The starting design was a 66-residue minibinder whose two helices lay against a largely helical surface of its target, the MRG domain of chromatin modification-related protein EAF3 from Cryptococcus neoformans var. neoformans serotype D.

Target sequence: KRPEVKIVIPDVLKLVLVDDWENVTKNNQLVALPRKPNVRELLEEYRQYASASKKQERSDRATALLSEIISGITLYFDKALGNNLLYRFERAQYVEQKRQNPEKPMSEIYGAEHLLRLFVNFGPFIAYTNIDTESLNILRDYINDIMQWMIKEQKRLFMKEYEETTTHYQNLSR

Starting binder sequence: RYSGGLTFDEAYDEVLDEFQSEVIVNLREYRERVDEGDDEEDEDVDNVAEIIEFLPEWLSSLGIIR

A model of the two together, with the target as the first chain:
């Protein structure tokens, strides 16, 4: 028996997701790749932020837990990007990135825009795994804290103006 | 307010369809494949299976650390 797993996306970030959806699916626009910061970099920045601004006691266990959360989200992102985090219009861009950088993990190419999509599908995947409630609550709390930090850093982390695509690209993506 | 005359909520539903609803369908099919012992390959199901196989190891590590 599993309780409903739900990650609640803050309204500010829902707006980012809808704008992202419109840019990519309606306006033939894409984020520029590689993103700066990329997912690996921004999650490391969050780790440093969370370590420096902790309101609870510092401990080796808390430090290890934070590092494990960040490492796992990074690996999860790398596994999910190509199969689960792309709109159809983005597929040709992804294929070209893989061709140009075959050994680069996706977390070193994509940024906050695609990381946010991961948090949207987190609930369904977790619901299909066997996780104890305590571990789930810890993970949910960290993901919520990461999203709040992303809101604070929104102007720096999210691309303000997506790039127009060429007619050639648009034809490839049909 | 958005393309096609969609409200904000309707547009967000499109985001959910892309990143939640299709994942849920493939996860359900994965569960059925495992429960029935079906060895038949399905690329959509194989894609979600990779993530499902990763998650237990990571989540177990969180439980050990905490």
């Amino acid at each position: 028996k599993r309780p409903e797993v739900k990650i609640v996306i803050p309204d500010v970030l829902k707006l980012v997701l809808v704008d992202d959806w419109e840019n990519v699916t309606k306006n033939n626009q894409l984020v520029a790749l590689p993103r700066k910061p990329n997912v690996r970099e921004l999650l490391e920045e969050y780790r440093q932020y969370a370590s420096a601004s902790k309101k609870q006691e510092r401990s080796d266990r808390a430090t290890a837990l934070l590092s494990e959360i960040i490492s796992g989200i990074t690996l999860y992102f790398d596994k999910a990007l190509g199969n689960n985090l792309l709109y159809r219009f983005e597929r040709a861009q992804y294929v070209e990135q893989k061709r140009q950088n075959p050994e680069k993990p996706m977390s070193e190419i994509y940024g906050a825009e695609h990381l946010l999509r991961l948090f949207v599908n987190f609930g369904p995947f977790i619901a299909y795994t066997n996780i104890d409630t305590e571990s789930l609550n810890i993970l949910r709390d960290y993901i919520n804290d990461i999203m709040q930090w992303m809101i604070k850093e929104q102007k720096r982390l999210f691309m303000k103006e997506y790039e127009e695509t060429t007619t050639h690209y648009q034809n490839l993506s049909r | 307010r958005y393309s096609g005359g969609l409200t904000f909520d309707e547009a967000y539903d499109e985001v959910l369809d892309e990143f939640q609803s299709e994942v849920i369908v493939n996860l359900r099919e994965y569960r059925e494949r495992v429960d029935e012992g079906d060895d038949e390959e399905d690329e959509d199901v194989d894609n979600v299976a990779e993530i499902i196989e990763f998650l237990p190891e990571w989540l177990s590590s969180l439980g050990i650390i905490r």

On the binder's first helix, Phe8, Ala11, Tyr12 and Val15 covered the patch around target Val18 and Trp21, while Phe19 reached target Tyr87. On the second, Phe54 and Trp58 rested along the target helix bearing Gly72 and Tyr76. Both binder helices met target Phe125 and Tyr128. Every structure and effect on binding described here came from computation, not experiment.

The first design put glutamate in place of Asn47 and leucine in place of Ile65, which the model suggested left affinity where it was. Glu47, on the second helix, still touched target Asn83. Leu65, in the tail, kept its neighbours and added a backbone hydrogen bond to target Arg61. The start remained the incumbent, the best design so far.

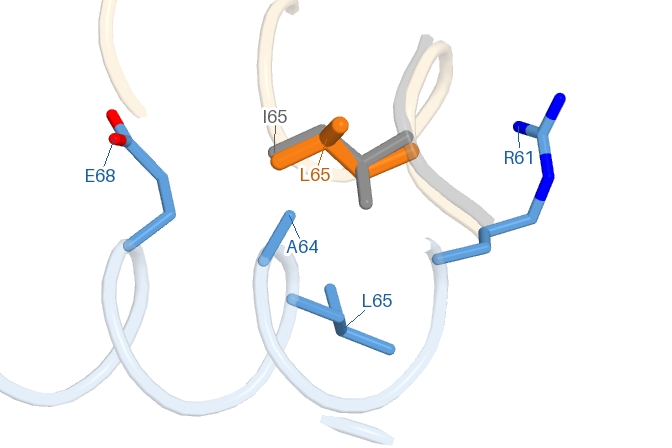
Leucine in place of Ile65 beside target Arg61, Ala64, Leu65 and Glu68, with the old side chain gray, the new one orange and target residues blue. Only one of the repeated predictions is pictured each time, with dashes for its possible hydrogen bonds; a bond that most other predictions lack is treated as absent in the text.

Leucine in place of Val15 with tyrosine in place of Glu18, both on the first helix, was predicted to match the incumbent. Leu15 additionally reached target Val18, and Tyr18 hydrogen-bonded to the backbone of target Leu86 and Arg88. Losses elsewhere, including binder Glu14's contact with target Trp21, may have offset these gains.

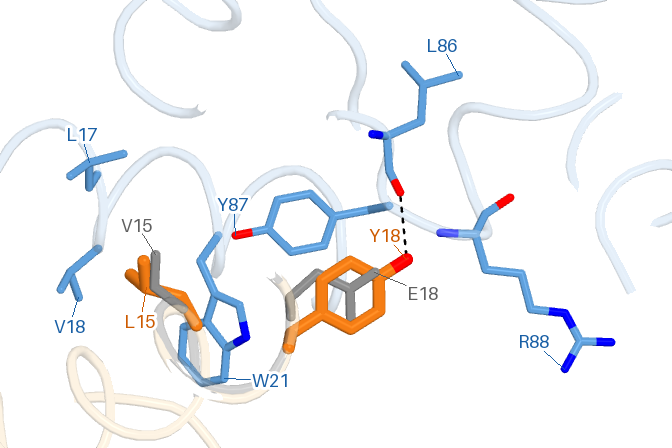
Leucine in place of Val15 and tyrosine in place of Glu18, with target Leu17, Val18, Trp21, Leu86, Tyr87 and Arg88.

With histidine in place of Phe54, the binder was expected to bind more weakly. The phenylalanine had stretched from the second helix across target Gly72, Leu75, Tyr76 and Lys79, whereas histidine retained only Lys79. A smaller, more polar ring probably covered this mostly nonpolar patch less well, and Phe54 stayed.

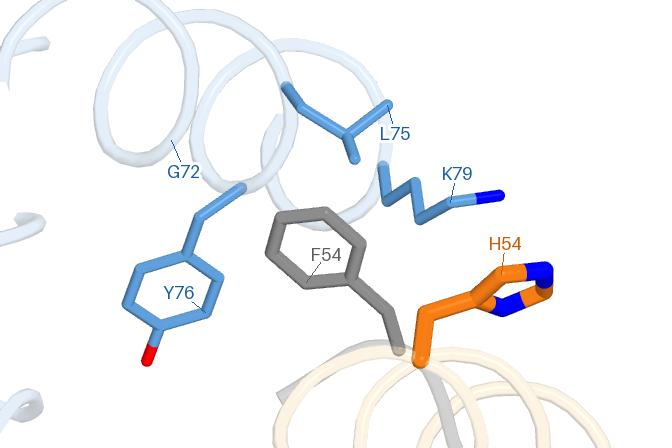
Histidine in place of Phe54, with target Gly72, Leu75, Tyr76 and Lys79.

The calculation for glutamine in place of Arg31, late in the first helix, gave unaltered binding. Both side chains leaned on target Tyr128. Glutamine also hydrogen-bonded to it, but such a bond may gain little when it replaces bonds to water.

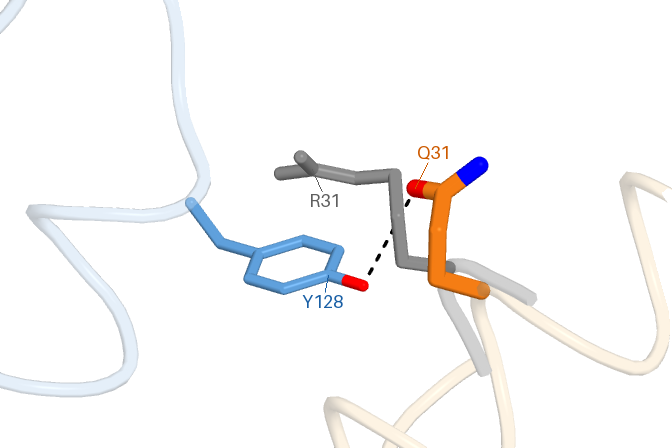
Glutamine in place of Arg31, with target Tyr128.

The design with serine in place of Arg28 was classed as preserving predicted affinity. Neither residue at this first-helix position made a lasting contact with the target, which probably explains the indifference.

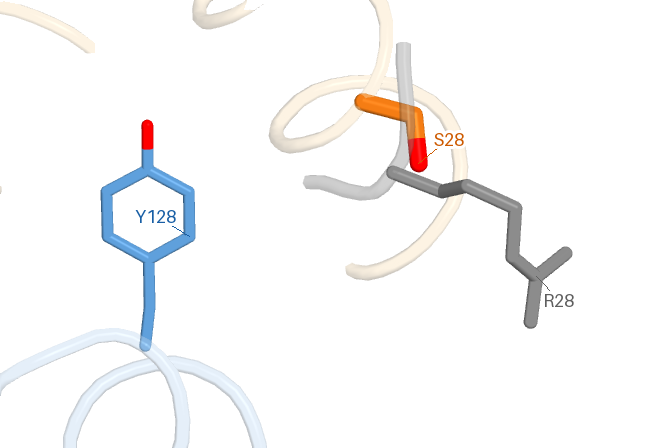
Serine in place of Arg28, with target Tyr128.

The model suggested that asparagine in place of Pro56 raised affinity. Proline had made no persistent target contact, while asparagine lay against target Thr129 and hydrogen-bonded to the backbone of target Asn130. Proline also lacks the backbone NH that helices use for hydrogen bonding, so the gain could have reflected a more regular second helix as well as the new contacts. This design became the incumbent.

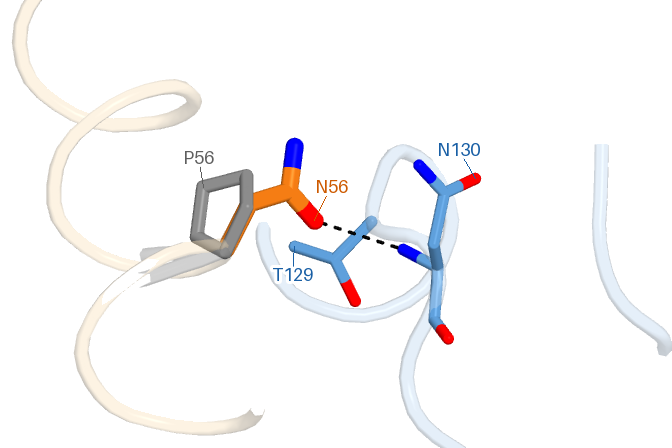
Asparagine in place of Pro56, with target Thr129 and Asn130.

Against this new incumbent, glutamine in place of Arg31 was computed to be equivalent. It stayed on target Tyr128 and formed a hydrogen bond to target Arg2, while binder Arg66 lost its salt bridge to target Asp132. The substitution was not kept.

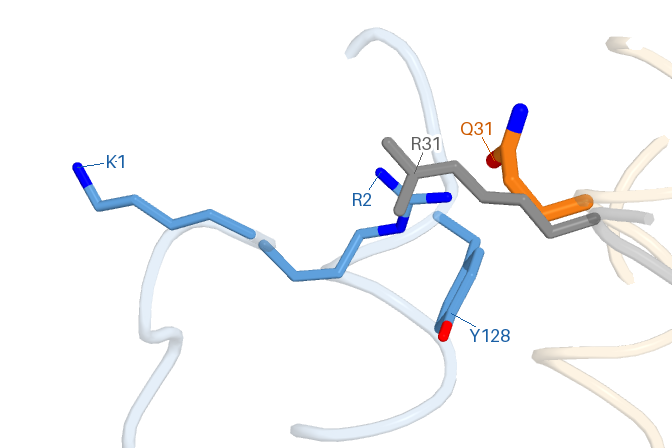
Glutamine in place of Arg31, with target Lys1, Arg2 and Tyr128.

Following the introduction of valine in place of Ile52 and phenylalanine in place of Ile64, the binder was predicted to bind more strongly. Val52, on the second helix, kept target Tyr128 but let go of Phe125. In the tail, where Ile64 had no stable partner, Phe64 settled among target Leu65, Ile131, Ser135 and Ile138, and its backbone hydrogen-bonded to that of target Asp132. Covering this largely hydrophobic patch was a plausible source of the gain, but neither substitution was tested alone. Both were carried forward.

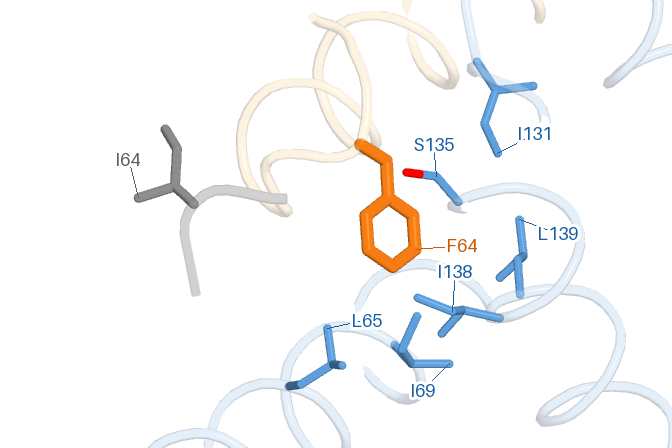
Phenylalanine in place of Ile64, with the old binder laid onto the new pose, among target Leu65, Ile69, Ile131, Ser135, Ile138 and Leu139.

Computed binding was unaltered for alanine in place of Ser3, in the binder's opening loop. Removing the hydroxyl cost a side-chain hydrogen bond to target Glu22, but the backbone bond to that residue and the contact with target Lys26 survived. The hydroxyl apparently contributed little.

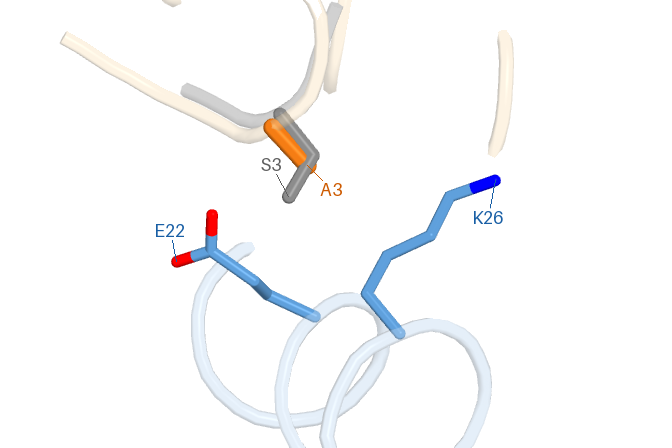
Alanine in place of Ser3, with target Glu22 and Lys26.

The design combining alanine in place of Ser3 with isoleucine in place of Val23 was predicted to preserve affinity. This time Ala3 touched target Trp21 and Glu22 without serine's hydrogen bonds. On the first helix, the larger Ile23 added target Asn84 and Asn121 to valine's contact with Phe125. The rearrangement brought no net benefit, and the incumbent stood.

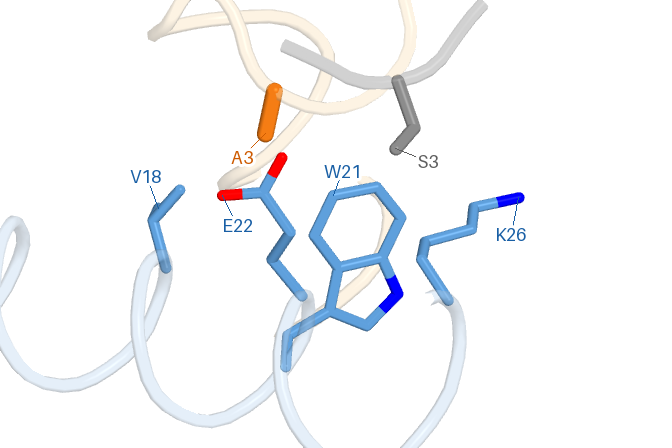
Alanine in place of Ser3, with target Val18, Trp21, Glu22 and Lys26.

According to the model, tyrosine in place of Arg31 left affinity unchanged. In the incumbent, the arginine touched target Tyr128 and sat near the like-charged target Arg2. Tyrosine kept the contact and removed the charge, suggesting that any repulsion had been a minor burden.

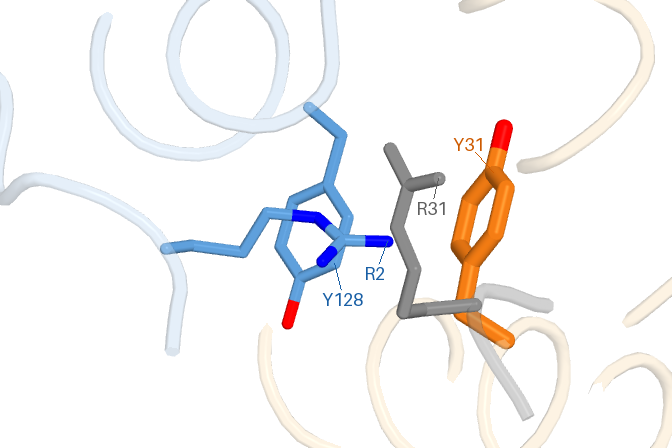
Tyrosine in place of Arg31, with target Arg2 and Tyr128.

Set against the incumbent, tryptophan in place of Val48 was predicted to be far worse. Valine had rested on target Phe125 from the second helix, and tryptophan reached target Asn84 as well. Meanwhile, the distant binder Tyr2 lost target Val18 and Glu22. The local contacts did not explain so large a drop, though the bulky ring may have disturbed how the helices sat. Val48 was retained.

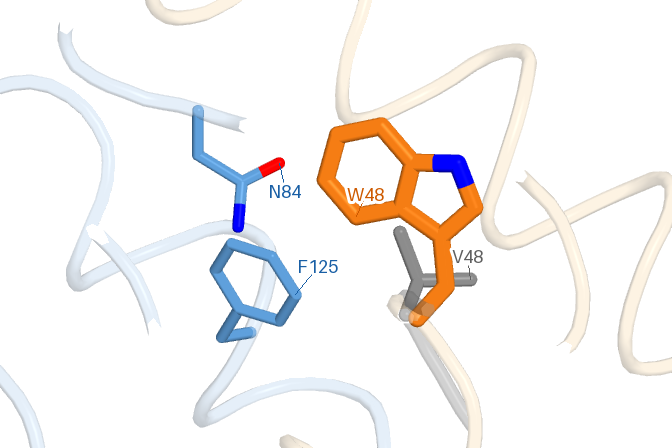
Tryptophan in place of Val48, with target Asn84 and Phe125.

With glutamate in place of Asn47, now on its own, the binder was expected to bind as strongly as before. It remained against target Asn83 but gave up asparagine's hydrogen bond to target Asn84, which therefore seemed dispensable.

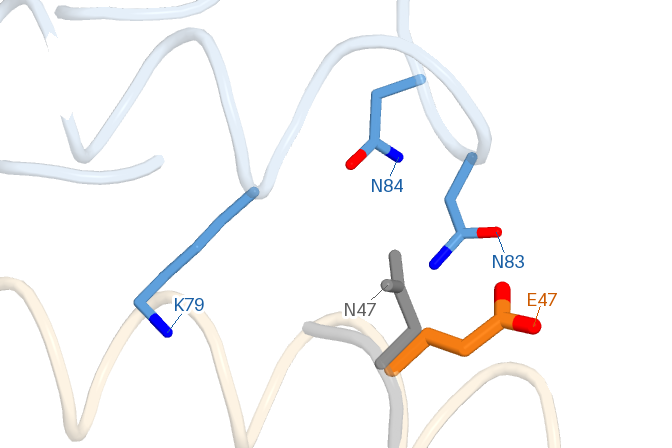
Glutamate in place of Asn47, with target Lys79, Asn83 and Asn84.

For glutamine in place of Arg31 on the current incumbent, the calculation gave slightly tighter binding. Glutamine kept target Tyr128 without putting a positive charge near target Arg2, and binder Asn47 gained a hydrogen bond to target Asn83. Charge relief alone was an incomplete explanation, since tyrosine had also provided it, and glutamine had made no difference in earlier backgrounds. The small gain probably depended on context. This design became the incumbent.

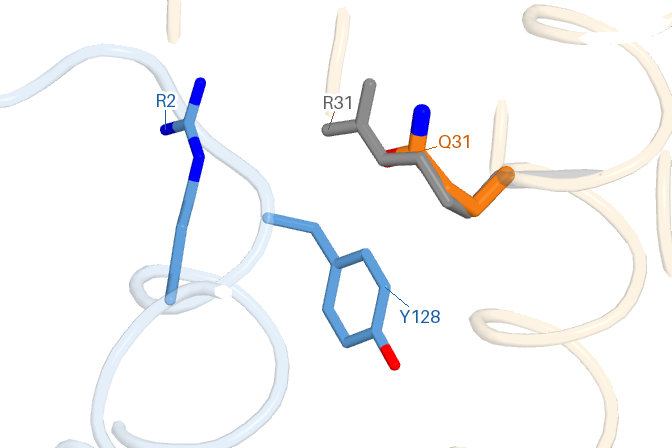
Glutamine in place of Arg31, with target Arg2 and Tyr128.

The design with methionine in place of Leu59, on the second helix, was modelled as affinity-preserving. Methionine kept target Ile131 and traded Thr129 for Leu139, while binder Phe64 lost touch with target Leu65 and Ile131. One hydrophobic arrangement seemed as good as the other, and Leu59 stayed.

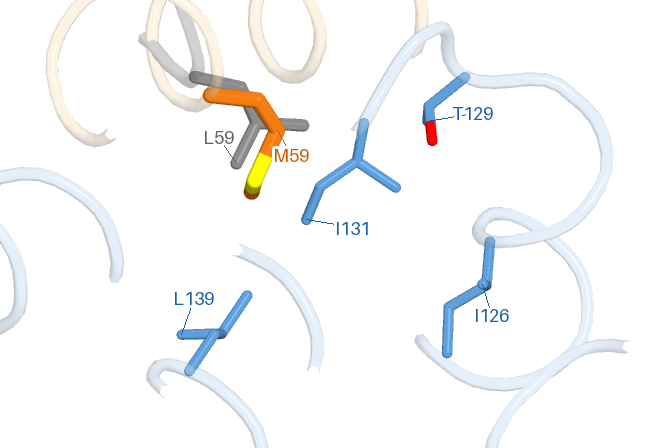
Methionine in place of Leu59, with target Ile126, Thr129, Ile131 and Leu139.

The best design overall carried glutamine in place of Arg31, valine in place of Ile52, asparagine in place of Pro56 and phenylalanine in place of Ile64. Its predicted binding was far better than the start's, and its interface was modelled with confidence.

Final binder sequence: RYSGGLTFDEAYDEVLDEFQSEVIVNLREYQERVDEGDDEEDEDVDNVAEIVEFLNEWLSSLGFIR

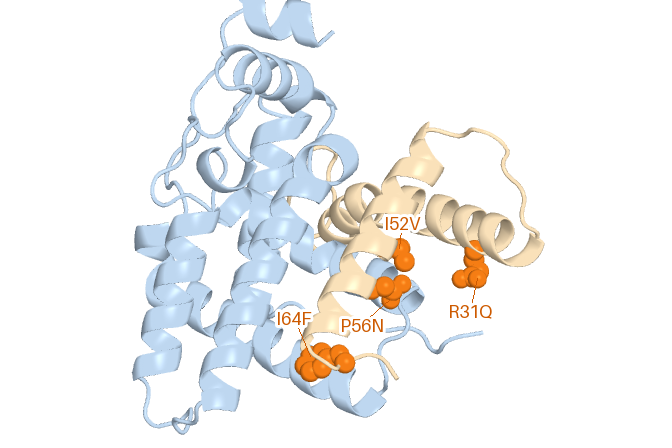
The whole final complex, with the target pale blue, the binder pale orange and the side chains that differ from the start as orange spheres.

Taken together, the predictions favored a broad hydrophobic face with a few hydrogen bonds to the target's backbone. Binder Phe8, Tyr12, Phe19, Leu27, Ile51, Leu55 and Trp58 supplied much of that face, although their importance was inferred from contacts and never tested by substitution. Among the binder positions varied, the model preferred a nonpolar aromatic ring at 54 against target Leu75 and Tyr76, a compact side chain at 48 against target Phe125, and asparagine at 56 beside the backbone of target Asn130. It also favored phenylalanine at 64 near target Ile131 and Ile138, in combination with valine at 52, and marginally glutamine at 31.

Binder positions 3, 15, 18, 23, 28, 47, 59 and 65 tolerated the alternatives tried, but extra contacts there did not improve predicted binding. The choices the predictions argued against were histidine at 54, proline at 56 and, above all, the bulk of tryptophan at 48.